The target was a response regulator receiver protein from Alphaproteobacteria.

Target sequence: MKTYDMSALTMLVVDTNAFMREVLREMLDGLGVGRIVTARSLENAWDRLSEDTRIDVVLTELDLEQSDGVKLIHMIRSNKDQRVRMLPLLVLSSDTRIPRIMESRDAGATEFLAKPISAEAVYKRLVQVIEKPRPFVRVGDEYFGPDRRRQMRDFIGSDRRDAPGLPSPAVA

Starting minibinder: SEEELDSEEIEALDDVPRDEDGNFDLAGLDLPPDVQEFLRNNPNALLYYAARYMAGSMTLEEIIAEARAEA

Predicted starting complex, target first:
């Protein structure tokens, strides 16, 4: 029997809504996540990331009132520190309009989950991120993030092997 | 007024076929010409229907009917 040990994970939860931060903290604690750090704003989230090198996963809303969660994704994906640049980024948002979903994906989000969300759905995505992480790719100077095309490209058989993101896409 | 997707439909976006330029493409689905033209001119509708089709939330017949009602 294999169980996923969430107790080694530190997650940063970014949401301006205090009730939602507490709901998510309780949910993640119930799933066995070892350490949960919260942030109420983009700036607060960035302070947490700068101060706490143990953060393994970021879970963020897009609507951060005074700022946009997509900006946080960009800041993470363009960070000079590879540990931060490659952090799993899960978006959990009630803003599920197509342009917002695509904007977050294009910024480098790992997964997008729609609110309202169940503990089961969160668990499923955390397991996927931990056990089957997508390789990261760099496409030009416009995109750095997870390669989301692995399963859909069978008919052409390209990109994964051609991706500049093999073992060291961002050496330069 | 904007189309919204659930988490399963969002995940299904990875499975939507793409053309040579990397744009989402439903050409292989035998859509009527009027529906094809509508979706070509409404890329957000294209993504919405594509995600729902791939997730199994919507049949081709339903897509055709809704697209025609919007056109």

Every structure and every effect on binding described here was computed, not measured in an experiment.

Predicted binding improved after A50G, in the binder's third helix. Neither alanine nor glycine kept a steady contact with the target, so the contacts did not explain the gain. This variant became the baseline.

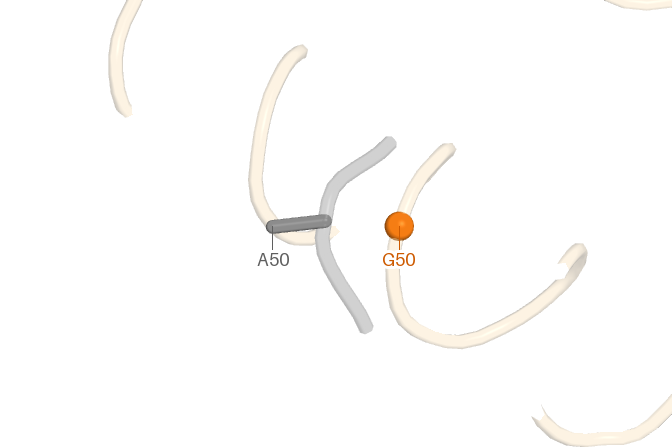
A50G, with no target residue near enough to draw; close-ups show the old side chain in gray, the new one in orange and target residues in blue. Only one of the repeated predictions is pictured each time, with dashes for its possible hydrogen bonds; only those that persist from model to model count as bonds in the text.

The S7V variant, mutated in the binder's first helix, was predicted to lose a great deal of affinity. S7 had hydrogen-bonded to the backbone of target A114, and with valine the complex could not be modelled reliably. Valine has no hydroxyl, so it probably left that backbone group without a partner.

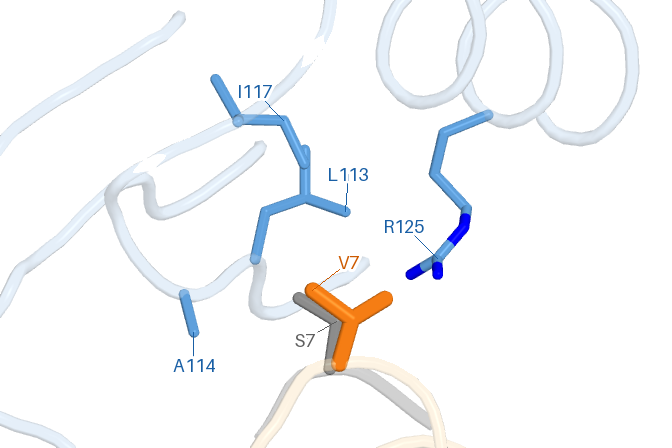
S7V laid onto the earlier pose, with target L113, A114, I117 and R125.

D15N, also in the first helix, gave a binder predicted to be about as tight as the baseline. D15 had formed a salt bridge with target R150, whereas the neutral asparagine made no lasting contact. That bridge apparently contributed little, as is common for ion pairs exposed to water. D15 stayed.

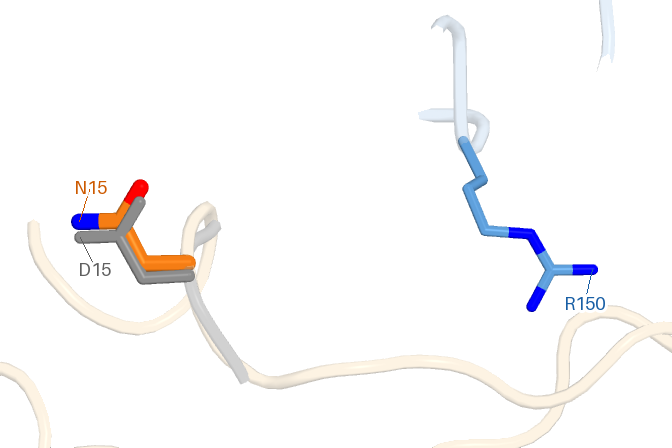
D15N beside target R150.

Against the baseline, Y53E in the third helix likely lost on binding by a wide margin. Y53 had no steady contact with the target, yet the glutamate variant had no dependable binding pose. Swapping an aromatic ring for a charge may have disturbed the binder's own packing, but the contacts offered no explanation.

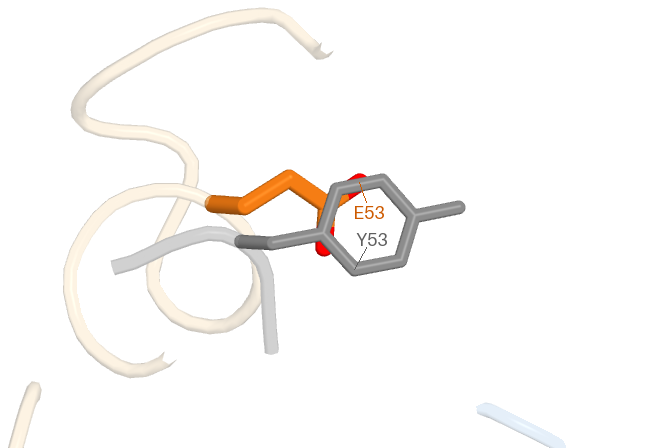
Y53E laid onto the earlier pose, with no target residue near enough to draw.

Modelled binding improved after S7N. Asparagine kept the hydrogen bond that serine had made to the backbone of target A114, and it also packed against that residue. The slightly larger side chain seemed to fill the site better while still satisfying the backbone. S7N joined A50G in the baseline.

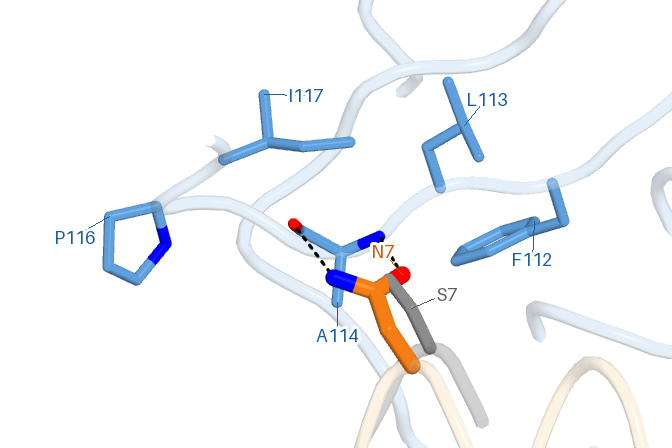
S7N among target F112, L113, A114, P116 and I117.

The E20L variant, changed in a binder loop, kept its predicted affinity. E20 had hydrogen-bonded through its backbone to target R153, while leucine only grazed target M152. Elsewhere, binder E11 stopped packing against target R125. The added hydrophobic side chain seemed to find little to bury itself against, and it was not kept.

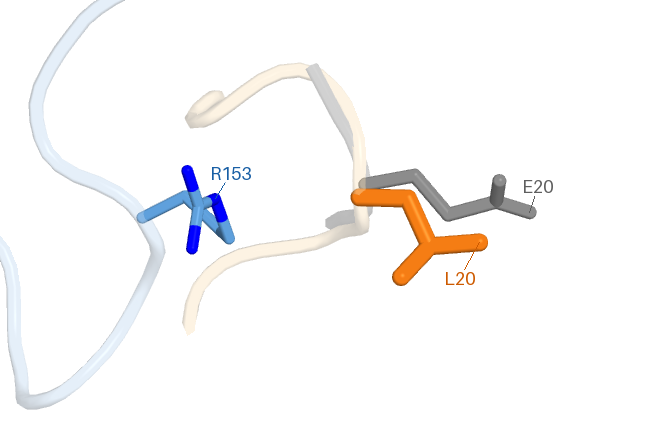
E20L near target R153.

D14A, in the first helix, produced a looser binder than the baseline in the prediction. D14 had formed salt bridges with target R105, R134 and R148, and alanine managed only a glancing contact with R150. Unlike its neighbor D15, this aspartate sat in a cluster of arginines, which probably made its charge much more valuable. It was retained.

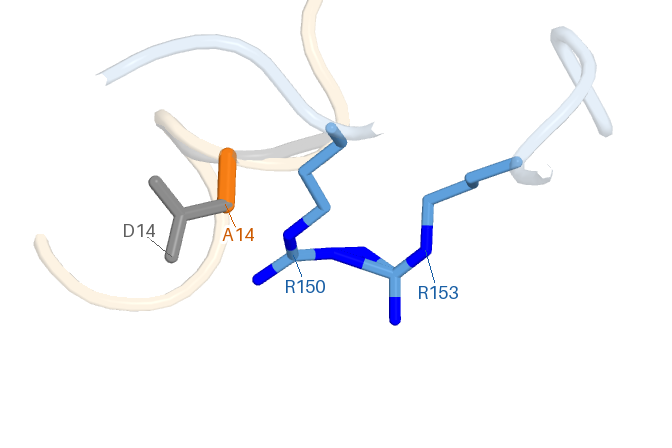
D14A with target R150 and R153, the old binder laid onto the new pose.

L13F, in the same helix, likely lost heavily to the baseline on binding. Leucine had only lightly touched target I101, M102 and R105, whereas phenylalanine packed against all of them and I98 as well. However, the binder shifted, and its L5 lost contact with target I101. The ring may have been too bulky to fit without displacing the rest of the interface, so more contact at one position did not mean a better design.

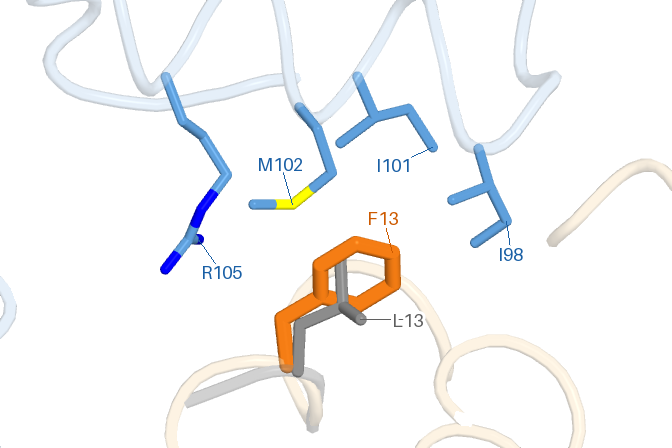
L13F with target I98, I101, M102 and R105, the old binder laid onto the new pose.

Computed binding deteriorated sharply after E11Y, another first-helix mutation. E11 had formed salt bridges with target K124 and R125 and had packed against R125. With tyrosine, no trustworthy pose emerged. The mutation removed a charge and added a large, rigid ring at once, so this variant alone could not show which mattered.

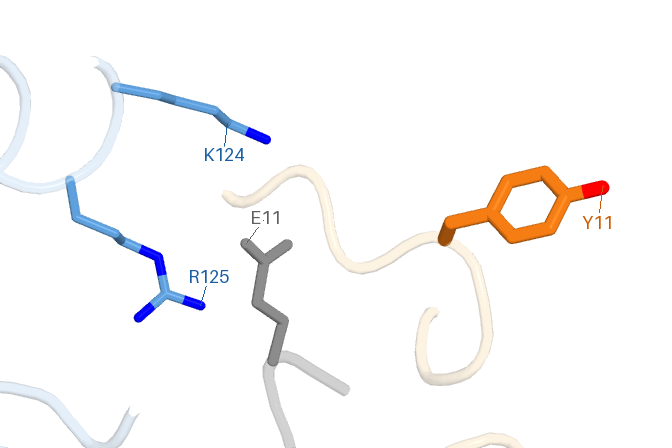
E11Y laid onto the earlier pose, with target K124 and R125.

The N7I variant was predicted to lose much of its affinity. Asparagine had both hydrogen-bonded to and packed against target A114, while isoleucine left the binder's placement uncertain. Like valine, it is branched close to the backbone and has no polar group, so either shape or the missing hydrogen bond could have been responsible. N7 remained.

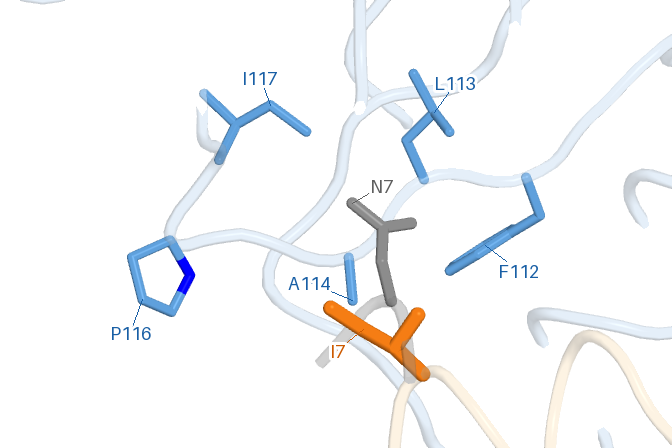
N7I among target F112, L113, A114, P116 and I117.

E4P, in the binder's N-terminal loop, gave a tighter predicted binder than the baseline. Proline packed against target T96 and R97 just as glutamate had, but the pose shifted and binder L13 gained packing against target I98. Proline restricts the backbone, so it may have held the loop in a shape that seated the binder better. E4P was carried forward with S7N and A50G.

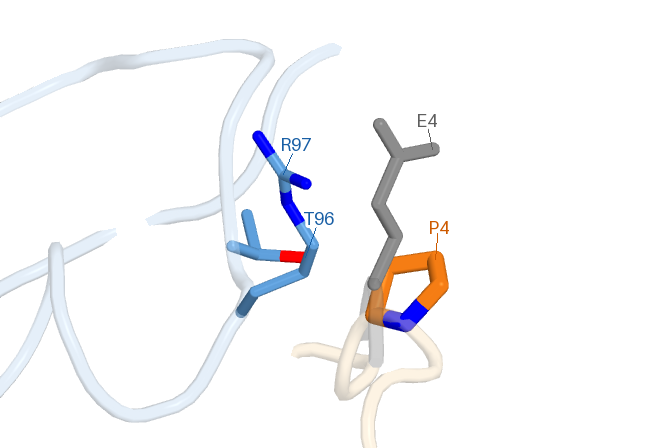
E4P beside target T96 and R97.

Against that baseline, N7L likely fell far behind on binding. Leucine packed against target L113 in place of asparagine's hydrogen bond and packing with A114. The binder also moved, and its P4 came away from target T96. Leucine is close to asparagine in size and branches at the same carbon, which pointed to the missing hydrogen bond as the problem it shared with valine and isoleucine. It was dropped.

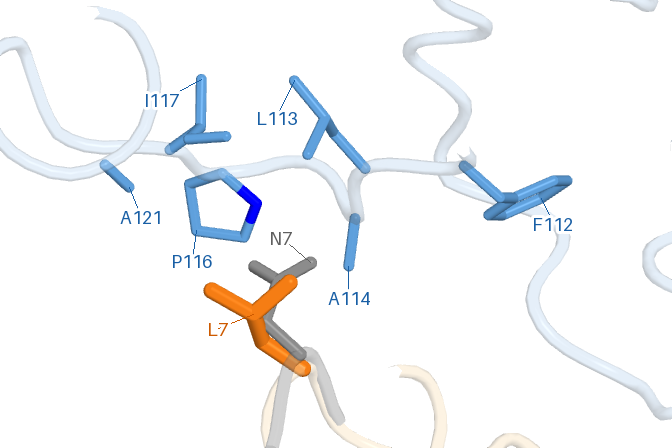
N7L among target F112, L113, A114, P116, I117 and A121.

Predicted binding remained comparable after N44D, in the third helix. Aspartate packed against target I98 as asparagine had, and in a shifted pose binder D15 picked up a salt bridge with target R150. The I98 contact seemed to depend more on size than on charge, and the baseline was unchanged.

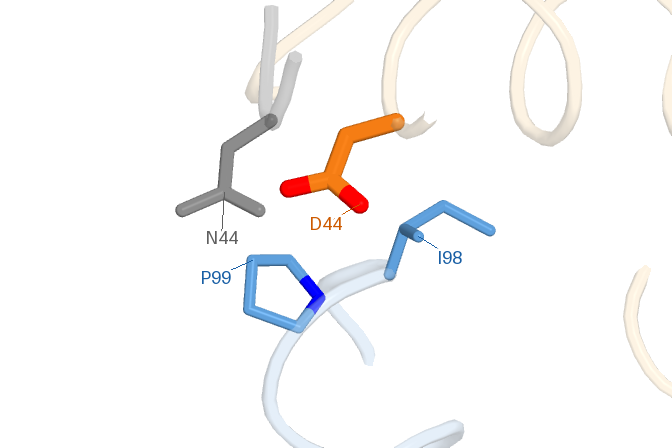
N44D near target I98 and P99.

The E11D variant roughly kept its modelled affinity. The shorter aspartate held on to the salt bridge with target R125, lost the one with K124 and sat near the like charge of target E111. The pose shifted, and binder D15 again paired with target R150. These changes either offset each other or mattered little, and E11 stayed.

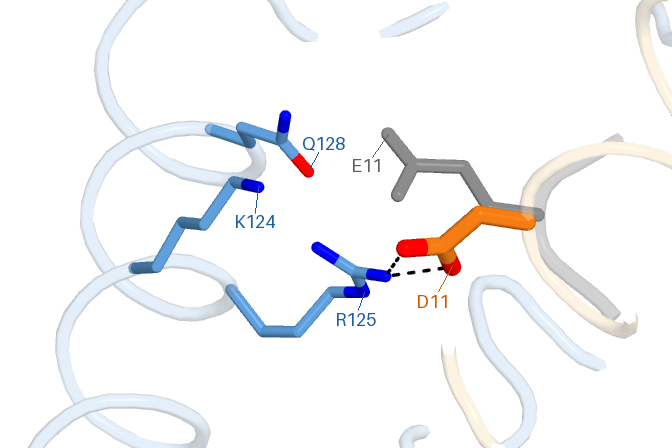
E11D with target K124, R125 and Q128.

E11Q gave a binder expected to be about as tight as the baseline. Glutamine gave up the salt bridges with target K124 and R125, but it packed against R125 and hydrogen-bonded to target Q128. A negative charge therefore seemed dispensable here when another polar contact replaced it, which suggested that tyrosine's trouble had been its bulk or rigidity. The mutation was not adopted.

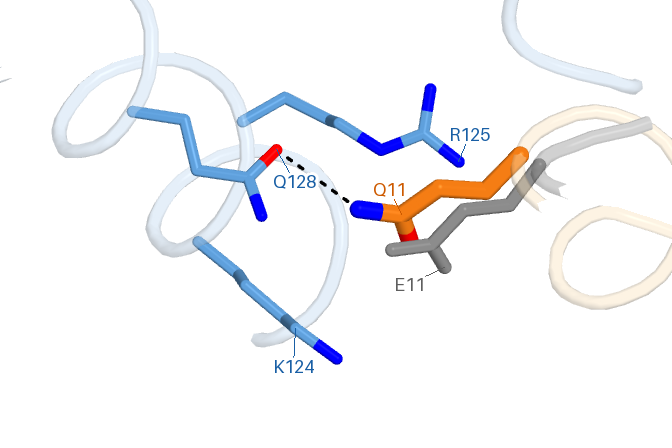
E11Q with target K124, R125 and Q128.

The best design overall combined E4P, S7N and A50G. It was predicted to bind far better than the starting design, with a confidently modelled interface.

Final sequence: SEEPLDNEEIEALDDVPRDEDGNFDLAGLDLPPDVQEFLRNNPNALLYYGARYMAGSMTLEEIIAEARAEA

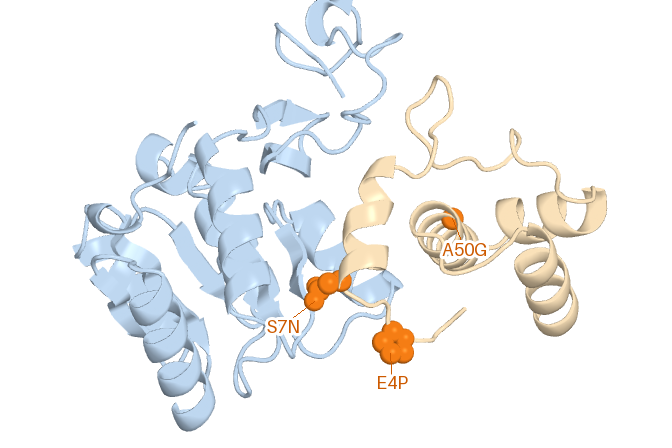
The whole final complex, with the target in pale blue, the binder in pale orange and the side chains that differ from the start as orange spheres.

Taken together, the predictions favored a binder that covered the target's hydrophobic patch at I98, I101 and M102 and made specific polar contacts around it. Binder L5, I10, L13, F24 and L47 supplied the nonpolar packing, although only L13 was varied, and there leucine did far better than the larger phenylalanine. Binder L5 also hydrogen-bonded through its backbone to target T96, and proline was preferred to glutamate next door at position 4.

Among the polar contacts, the predictions favored a small hydrogen-bonding side chain at binder position 7 for the backbone of target A114, with asparagine ahead of serine. They also favored keeping aspartate at 14, facing target R105, R134 and R148. Position 11 accepted glutamate, aspartate or glutamine near target R125, and the substitutions at 15, 20 and 44 made little difference. Away from the contacts, glycine at 50 and tyrosine at 53 were preferred for reasons the interface did not reveal. The changes to avoid, by these predictions, were aliphatic side chains at 7, aromatic bulk at 11 or 13, loss of the aspartate at 14 and glutamate at 53.